The surface this antibody Fv covers on Mlc titration factor A, from Pseudomonadota, is largely acidic: a helix lined with aspartates, the loop that follows it, and a neighboring stretch that offers tyrosine and proline rings for packing. Nothing here is measured; structures and binding effects alike are computational predictions.

Target sequence: MRNGEANGRPPLPPGIPTAEWQQVLLASYDAFCAAVDRADDGGEETVFDPYAAENPGEFFAVMSEAFFETPQRLRAEFPDLYANLARFYRQDPATRMWPAGSAAPG

Starting Fv: VH: QVQLVQSGAEVKKPGASVKVSCETSGYTKTFFNISWVRQAPGHGLEWMGWIKWHRGAPNYAQKLQGRVTMTTDTSTSTAYMELRSLRSDDTAVYYCARKRHSAHAVAYWGQGTLVTVSS VL: DIQMTQSPSSVSASVGDRVTITCRASQGIGGFLAWFQHKPGKAPKLLIYAAKFLASGVPSRFSGSGSGTDFTLTISSLQPEDFATYYCQQNFFFTKTFGQGTRLEIK

Binder residues carry the prefix HC (heavy chain) or LC (light chain), and unprefixed residues are the target's. Numbering is sequential along each chain, not by an antibody scheme. At the outset, CDR-H3 lies along the helix around D37, CDR-H1 reaches D40 and P50, and CDR-H2 gathers around Y51. Each mutant is compared with the parent sequence, meaning the best design up to that point.

HC R98→K changes a residue at the base of CDR-H3 that forms a salt bridge with D40. The predicted effect on binding is neutral, and the parent sequence stays. Lysine makes the same bridge, so either cation seems to serve.

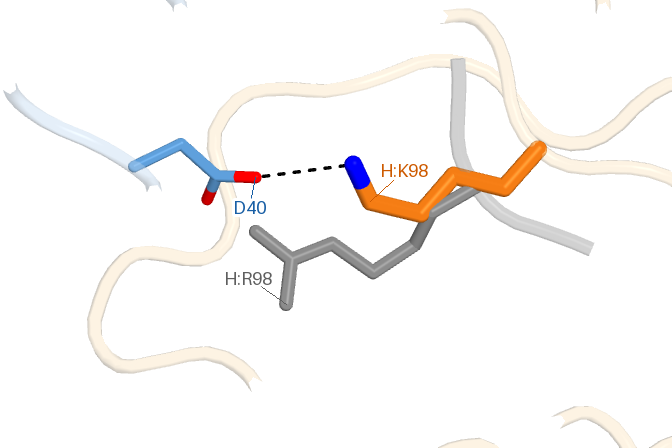
HC R98→K beside target D40, with the old side chain gray, the new one orange and target residues blue. Only one of the repeated predictions is pictured each time, with dashes for its possible hydrogen bonds; the text follows the consensus of the predictions, so the two can differ.

LC F32→Y adds a hydroxyl to a CDR-L1 ring that only grazes P56. Checked in silico, it looks like a large upgrade, and it enters the parent sequence. The tyrosine lies against L26 and Y29 and hydrogen-bonds to D30. HC H104 gains contact with D30 and LC F92 with P56, although HC K52 loses its bridge to E54. The hydroxyl probably anchors the ring on this end of the helix.

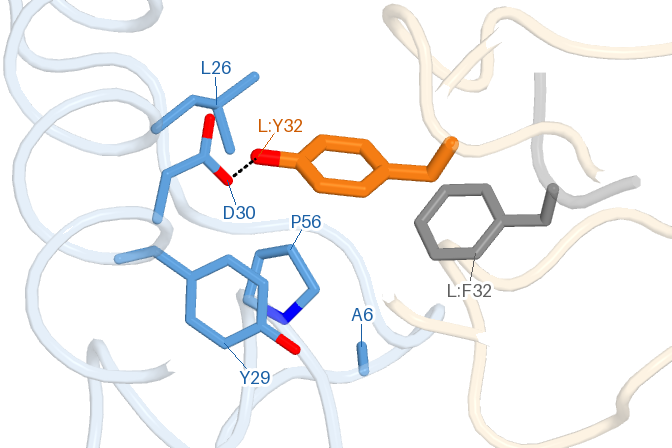
LC F32→Y with target L26, Y29, D30 and P56.

LC F93→V shrinks a CDR-L3 residue that just brushes N55. The computed verdict is neutral, and the mutant is set aside. Valine meets N7 and R9 with no evident benefit, and the ring appears dispensable.

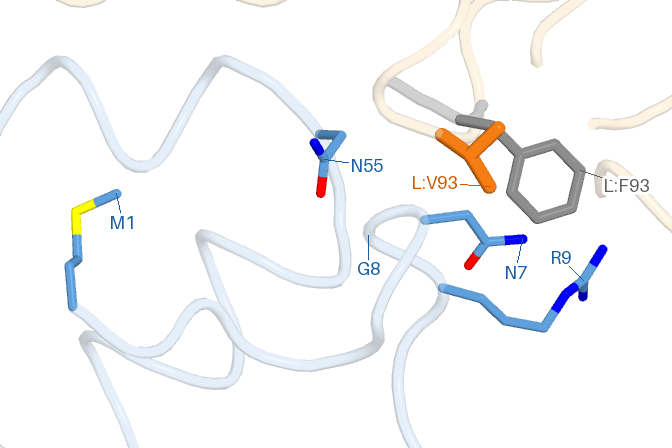
LC F93→V with target N7, R9 and N55.

HC S102→F replaces a CDR-H3 serine that touches A34 and hydrogen-bonds to D37 through both backbone and side chain. The predicted effect is negative. Phenylalanine keeps the A34 contact and the backbone bond, but the side-chain bond goes, as does the bridge from HC R100 to D37. New CDR-L3 contacts with N7 and R9 do not compensate, suggesting that D37 prefers a small donor beside it.

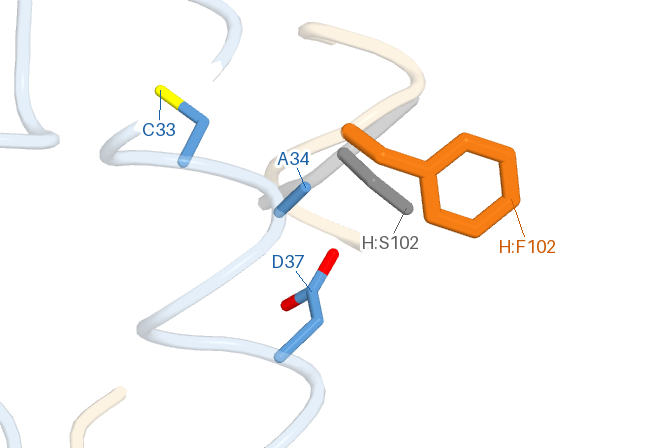
HC S102→F with target C33, A34 and D37.

HC R55→F removes the CDR-H2 charge that pairs with D49. In silico it looks like a wash, and arginine stays. The ring rests on Y51, which may offset the missing salt bridge.

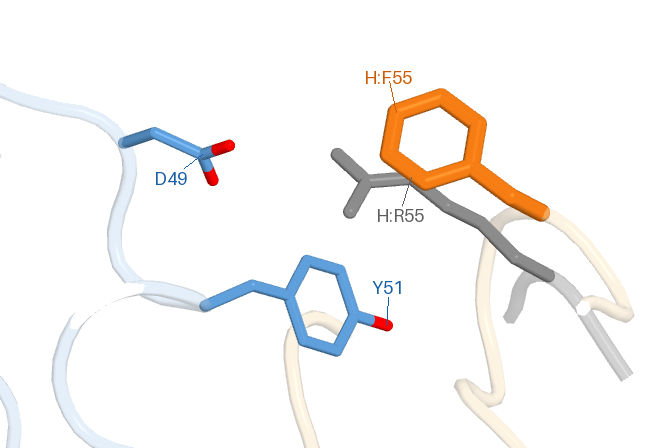
HC R55→F with target D49 and Y51.

HC F31→R, HC N33→R, HC A103→I and LC F93→M come together. In CDR-H1, HC F31 sits against P50 and Y51 and HC N33 hydrogen-bonds to E54, while HC A103 and LC F93 merely skim D37 and N55, respectively. The predicted verdict is neutral, and none is kept. HC R31 preserves the packing, and HC R33 contacts Y51 and E54 and bridges to E58; the other two make little or no contact. HC H101 trades packing on V36 and D37 for contacts with A53 and E54, so gains and losses may cancel.

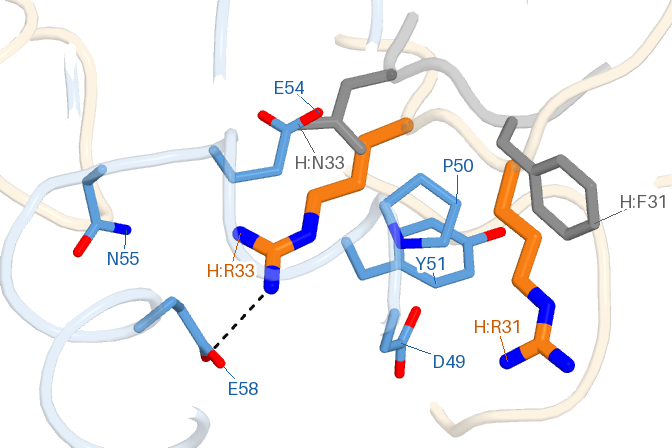
HC N33→R and HC F31→R with target P50, Y51, E54 and E58.

LC Y32→A strips away the side chain touching L26, Y29 and D30. The modelled effect on binding is negative. Alanine finds no stable partner and the Fv shifts, gaining contacts around A39, D40 and E45 while losing others at Y51, A53 and E54. The tyrosine apparently helps set the binder's position.

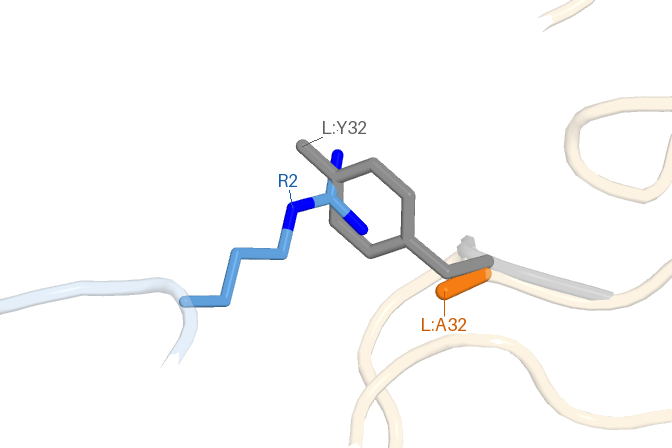
LC Y32→A with target R2, the old binder superposed on the new pose.

LC F92→L puts an aliphatic side chain in place of the CDR-L3 ring on P56. Checked computationally, it looks like a downgrade. Leucine still reaches P56, and although HC H101 loses packing on D37, that also happens in neutral mutants. The contacts leave this result unexplained; perhaps a flat aromatic face fits proline better.

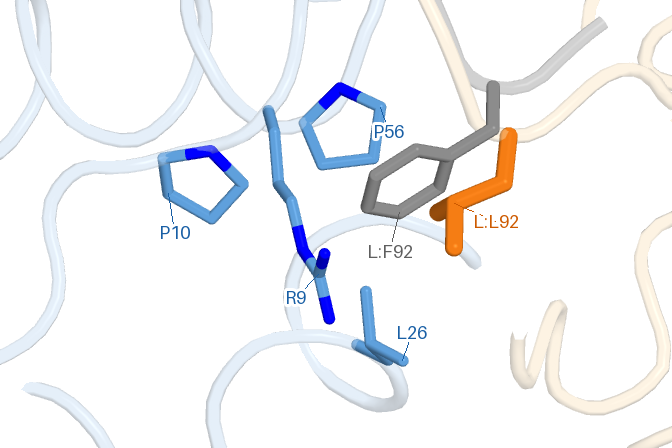
LC F92→L with target R9, P10, L26 and P56.

HC R100→I removes a CDR-H3 arginine that bridges to both D37 and D41. The computed verdict is neutral, leaving the parent sequence unchanged. Isoleucine hardly reaches D37, while HC W50 gains a hydrogen bond to E54. The bridges may be worth little overall, as is common when water competes for the charges.

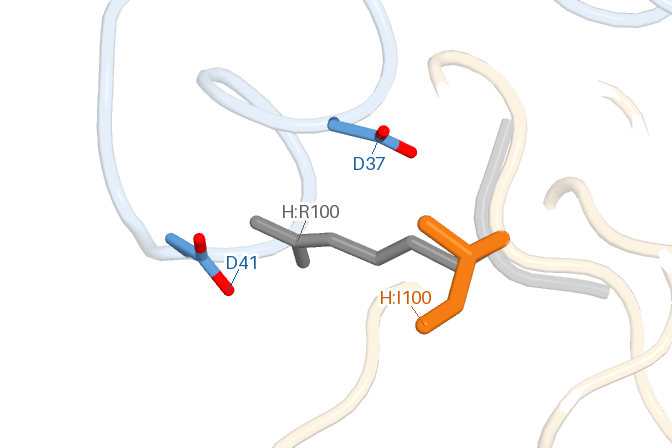
HC R100→I with target D37 and D41.

The next mutant combines HC F31→I, HC H104→E, LC F92→Y and LC F93→L. HC H104, in CDR-H3, nestles against Y29, D30 and C33 and hydrogen-bonds to D30; HC F31 covers P50 and Y51, LC F92 covers P56, and LC F93 grazes N55. The predicted effect is strongly negative. The Fv adopts a different pose: HC I31 keeps its packing, HC E104 has no lasting contact, and both LC residues only brush N3. Repulsion between the glutamate and D30 is plausible, though the mutations cannot be separated.

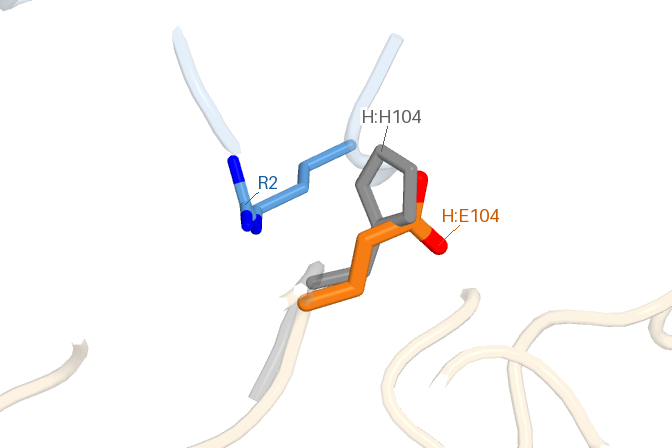
HC H104→E with target R2, the old binder superposed on the new pose.

HC F31→V, HC K52→E, HC R100→H and HC S102→G span all three HC loops. The first two original residues touch Y51, with HC F31 also on P50, and the other two engage D37. In silico this looks like a major downgrade. HC V31 retains only P50, HC E52 stays on Y51, HC H100 exchanges salt bridges for a hydrogen bond to D37, and HC G102 keeps just its backbone bond. Thinner packing and a more negative binder facing an acidic surface could both contribute.

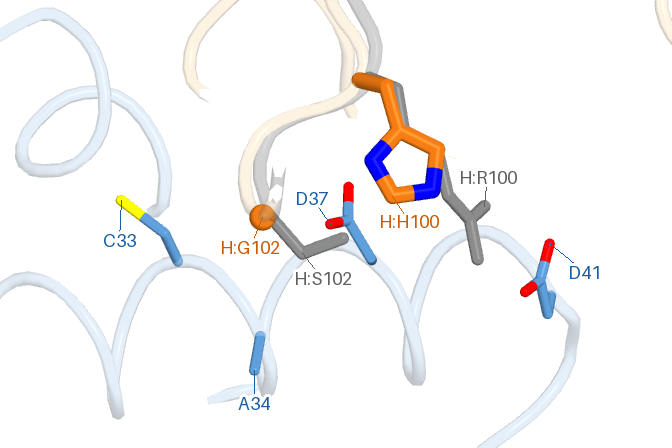
HC S102→G and HC R100→H with target A34, D37 and D41.

HC F31→Y arrives with HC A57→K, HC A103→L and LC F93→V. Of the old residues, only HC F31, on P50 and Y51, makes substantial contact. The predicted verdict is favorable, and all four join the parent sequence. HC Y31 keeps P50, hydrogen-bonds to E45 and makes a backbone hydrogen bond to D40, while HC W50 gains one to E54. The other three barely engage the target, if at all. A hydroxyl reaching the acidic loop is an attractive explanation, but no mutant isolates it.

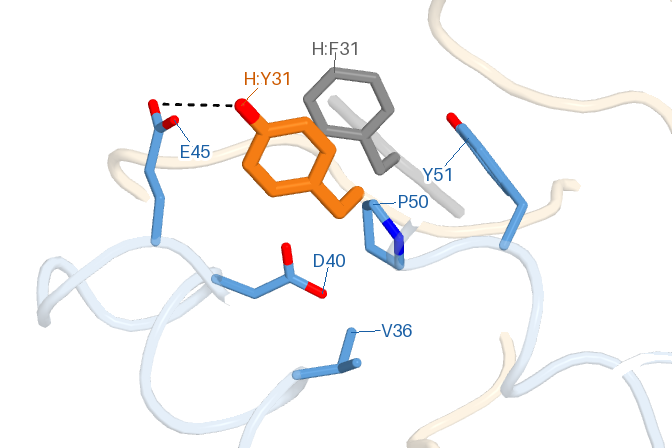
HC F31→Y with target D40, E45, P50 and Y51.

LC K96→Y replaces a CDR-L3 lysine that both bridges to E54 and hydrogen-bonds to its backbone. The computed effect is negative. Tyrosine hydrogen-bonds to the backbone and side chain of E54, but the ion pair is gone, along with the hydrogen bond from HC W50. Here the charge itself seems to count.

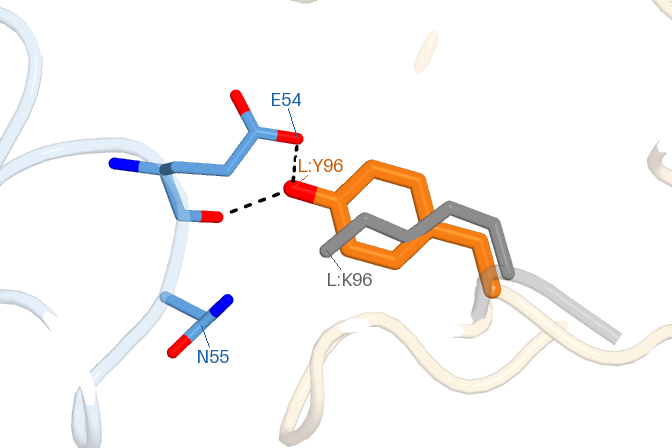
LC K96→Y with target E54 and N55.

HC Y31→R, HC R98→G, HC R100→K and LC F94→L are made together. HC Y31 contacts D40, E45 and P50, and HC R100 bridges to D37 and D41; HC R98 now only skims D40, as LC F94 does E54 and N55. Checked in silico, the set looks like a downgrade. HC R31 bridges to D40 and E45 but leaves P50, HC K100 bridges only to D37, HC G98 makes no stable contact, and LC L94 meets R2. Lost packing, or a glycine loosening CDR-H3, might outweigh the new ion pairs.

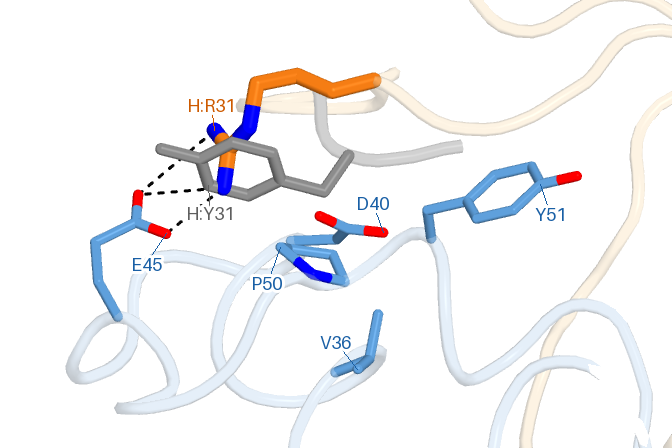
HC Y31→R with target D40, E45 and P50.

Another mutant carries HC F32→Y, HC R98→G, HC S102→R and LC Y32→F. The first two positions lightly touch Y51 and D40, respectively, and the other two supply hydroxyls to D37 and D30. The modelled verdict is unfavorable. HC Y32 reaches D40, HC R102 lies on A34 and D37, and LC F32 on L26, Y29 and P56. Both hydroxyl bonds are lost, a likely cost, though no single mutation can be blamed.

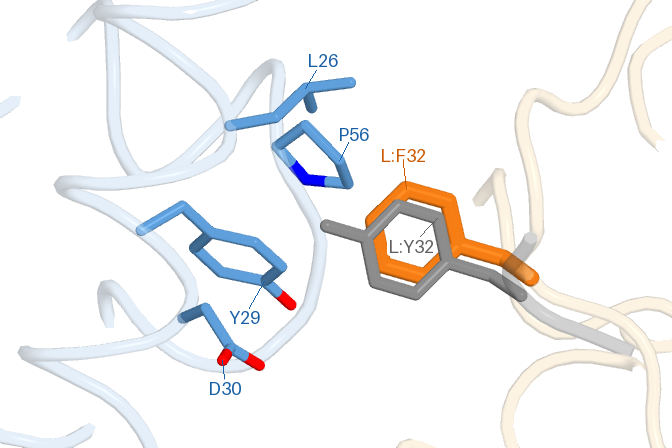
LC Y32→F with target L26, Y29, D30 and P56.

HC H104→K puts a flexible cation in place of the ring that contacts Y29 and C33 and hydrogen-bonds to D30. The predicted effect is strongly negative. Lysine touches the same residues and even bridges to D30, but HC H101 loses a hydrogen bond to D37 and HC K29 its packing on D40. Those changes hardly explain so large a drop; possibly the compact imidazole seats CDR-H3 in a way lysine cannot.

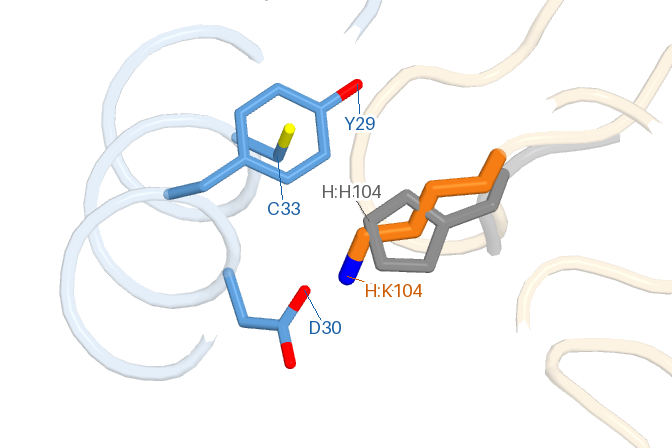
HC H104→K with target Y29, D30 and C33.

HC R100→S, HC H101→I, HC H104→Q and LC Y32→Q all face the helix. HC H101 lies among C33, V36 and A53 and bonds to D37, HC R100 pairs with D37 and D41, and the other two share Y29 and D30. Computationally this looks like a severe downgrade. The Fv cannot be placed reliably, so no new contacts can be described. Presumably too much of the hold on the helix goes at once.

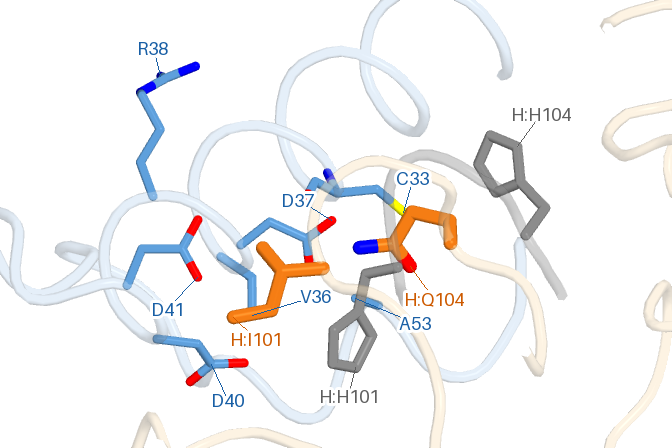
HC H104→Q and HC H101→I with target C33, V36, D37 and A53, the mutant superposed on the earlier design's pose.

LC Y32→F, on its own, deletes the hydroxyl bonded to D30 from the ring lying on L26 and Y29. The predicted verdict is unfavorable, and tyrosine stays. Phenylalanine keeps that packing and adds P56, but cannot bond to D30, and HC K29 loses packing on D40. This supports the idea that the hydroxyl contributes something the ring alone cannot.

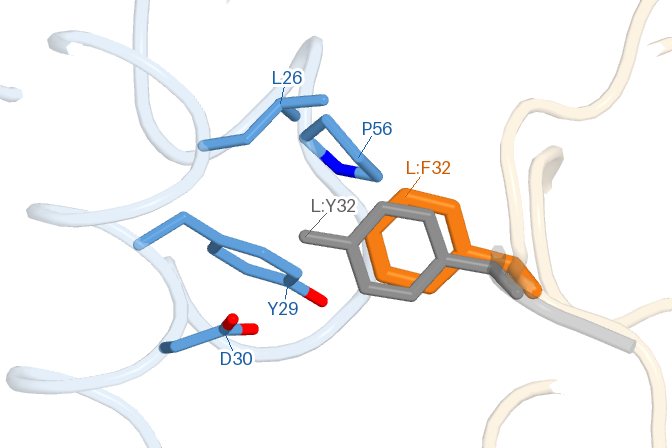
LC Y32→F beside target L26, Y29, D30 and P56.

The best design overall carries LC F32→Y together with HC F31→Y, HC A57→K, HC A103→L and LC F93→V. It is predicted to bind far better than the starting Fv, with a confidently modelled interface.

Final Fv: VH: QVQLVQSGAEVKKPGASVKVSCETSGYTKTYFNISWVRQAPGHGLEWMGWIKWHRGKPNYAQKLQGRVTMTTDTSTSTAYMELRSLRSDDTAVYYCARKRHSLHAVAYWGQGTLVTVSS VL: DIQMTQSPSSVSASVGDRVTITCRASQGIGGYLAWFQHKPGKAPKLLIYAAKFLASGVPSRFSGSGSGTDFTLTISSLQPEDFATYYCQQNFVFTKTFGQGTRLEIK

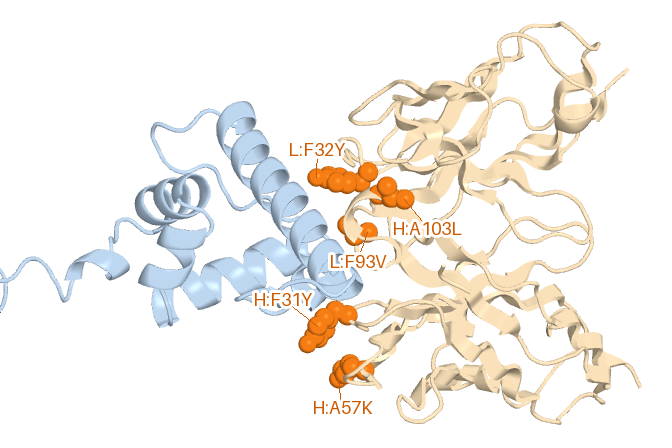
The whole final complex, with the target pale blue, the binder pale orange and side chains that differ from the start as orange spheres.

Against this target, the predictions favor side chains that fit closely while hydrogen-bonding to its carboxylates. On the helix, that means tyrosine at LC 32 and histidine at HC 104 around Y29 and D30, and a small hydroxyl at HC 102 for D37. HC H101 sits centrally there, though it is never changed alone. On the neighboring patch, they favor phenylalanine at LC 92 over P56 and a cation at LC 96 for E54. Tyrosine at HC 31 appears to suit E45 and P50, with the caveat that its support comes from a combined mutant.

HC 55, HC 100 and LC 93 tolerate substitution, and HC 98 accepts lysine. The predictions argue against removing the hydroxyls that meet D30 and D37, replacing HC H104, or changing many helix contacts at once. Less certainly, they discourage adding acidic residues at the interface. Acidic as this surface is, an extra salt bridge does not reliably improve predicted binding; the shape of the side chain seems to matter at least as much as its charge.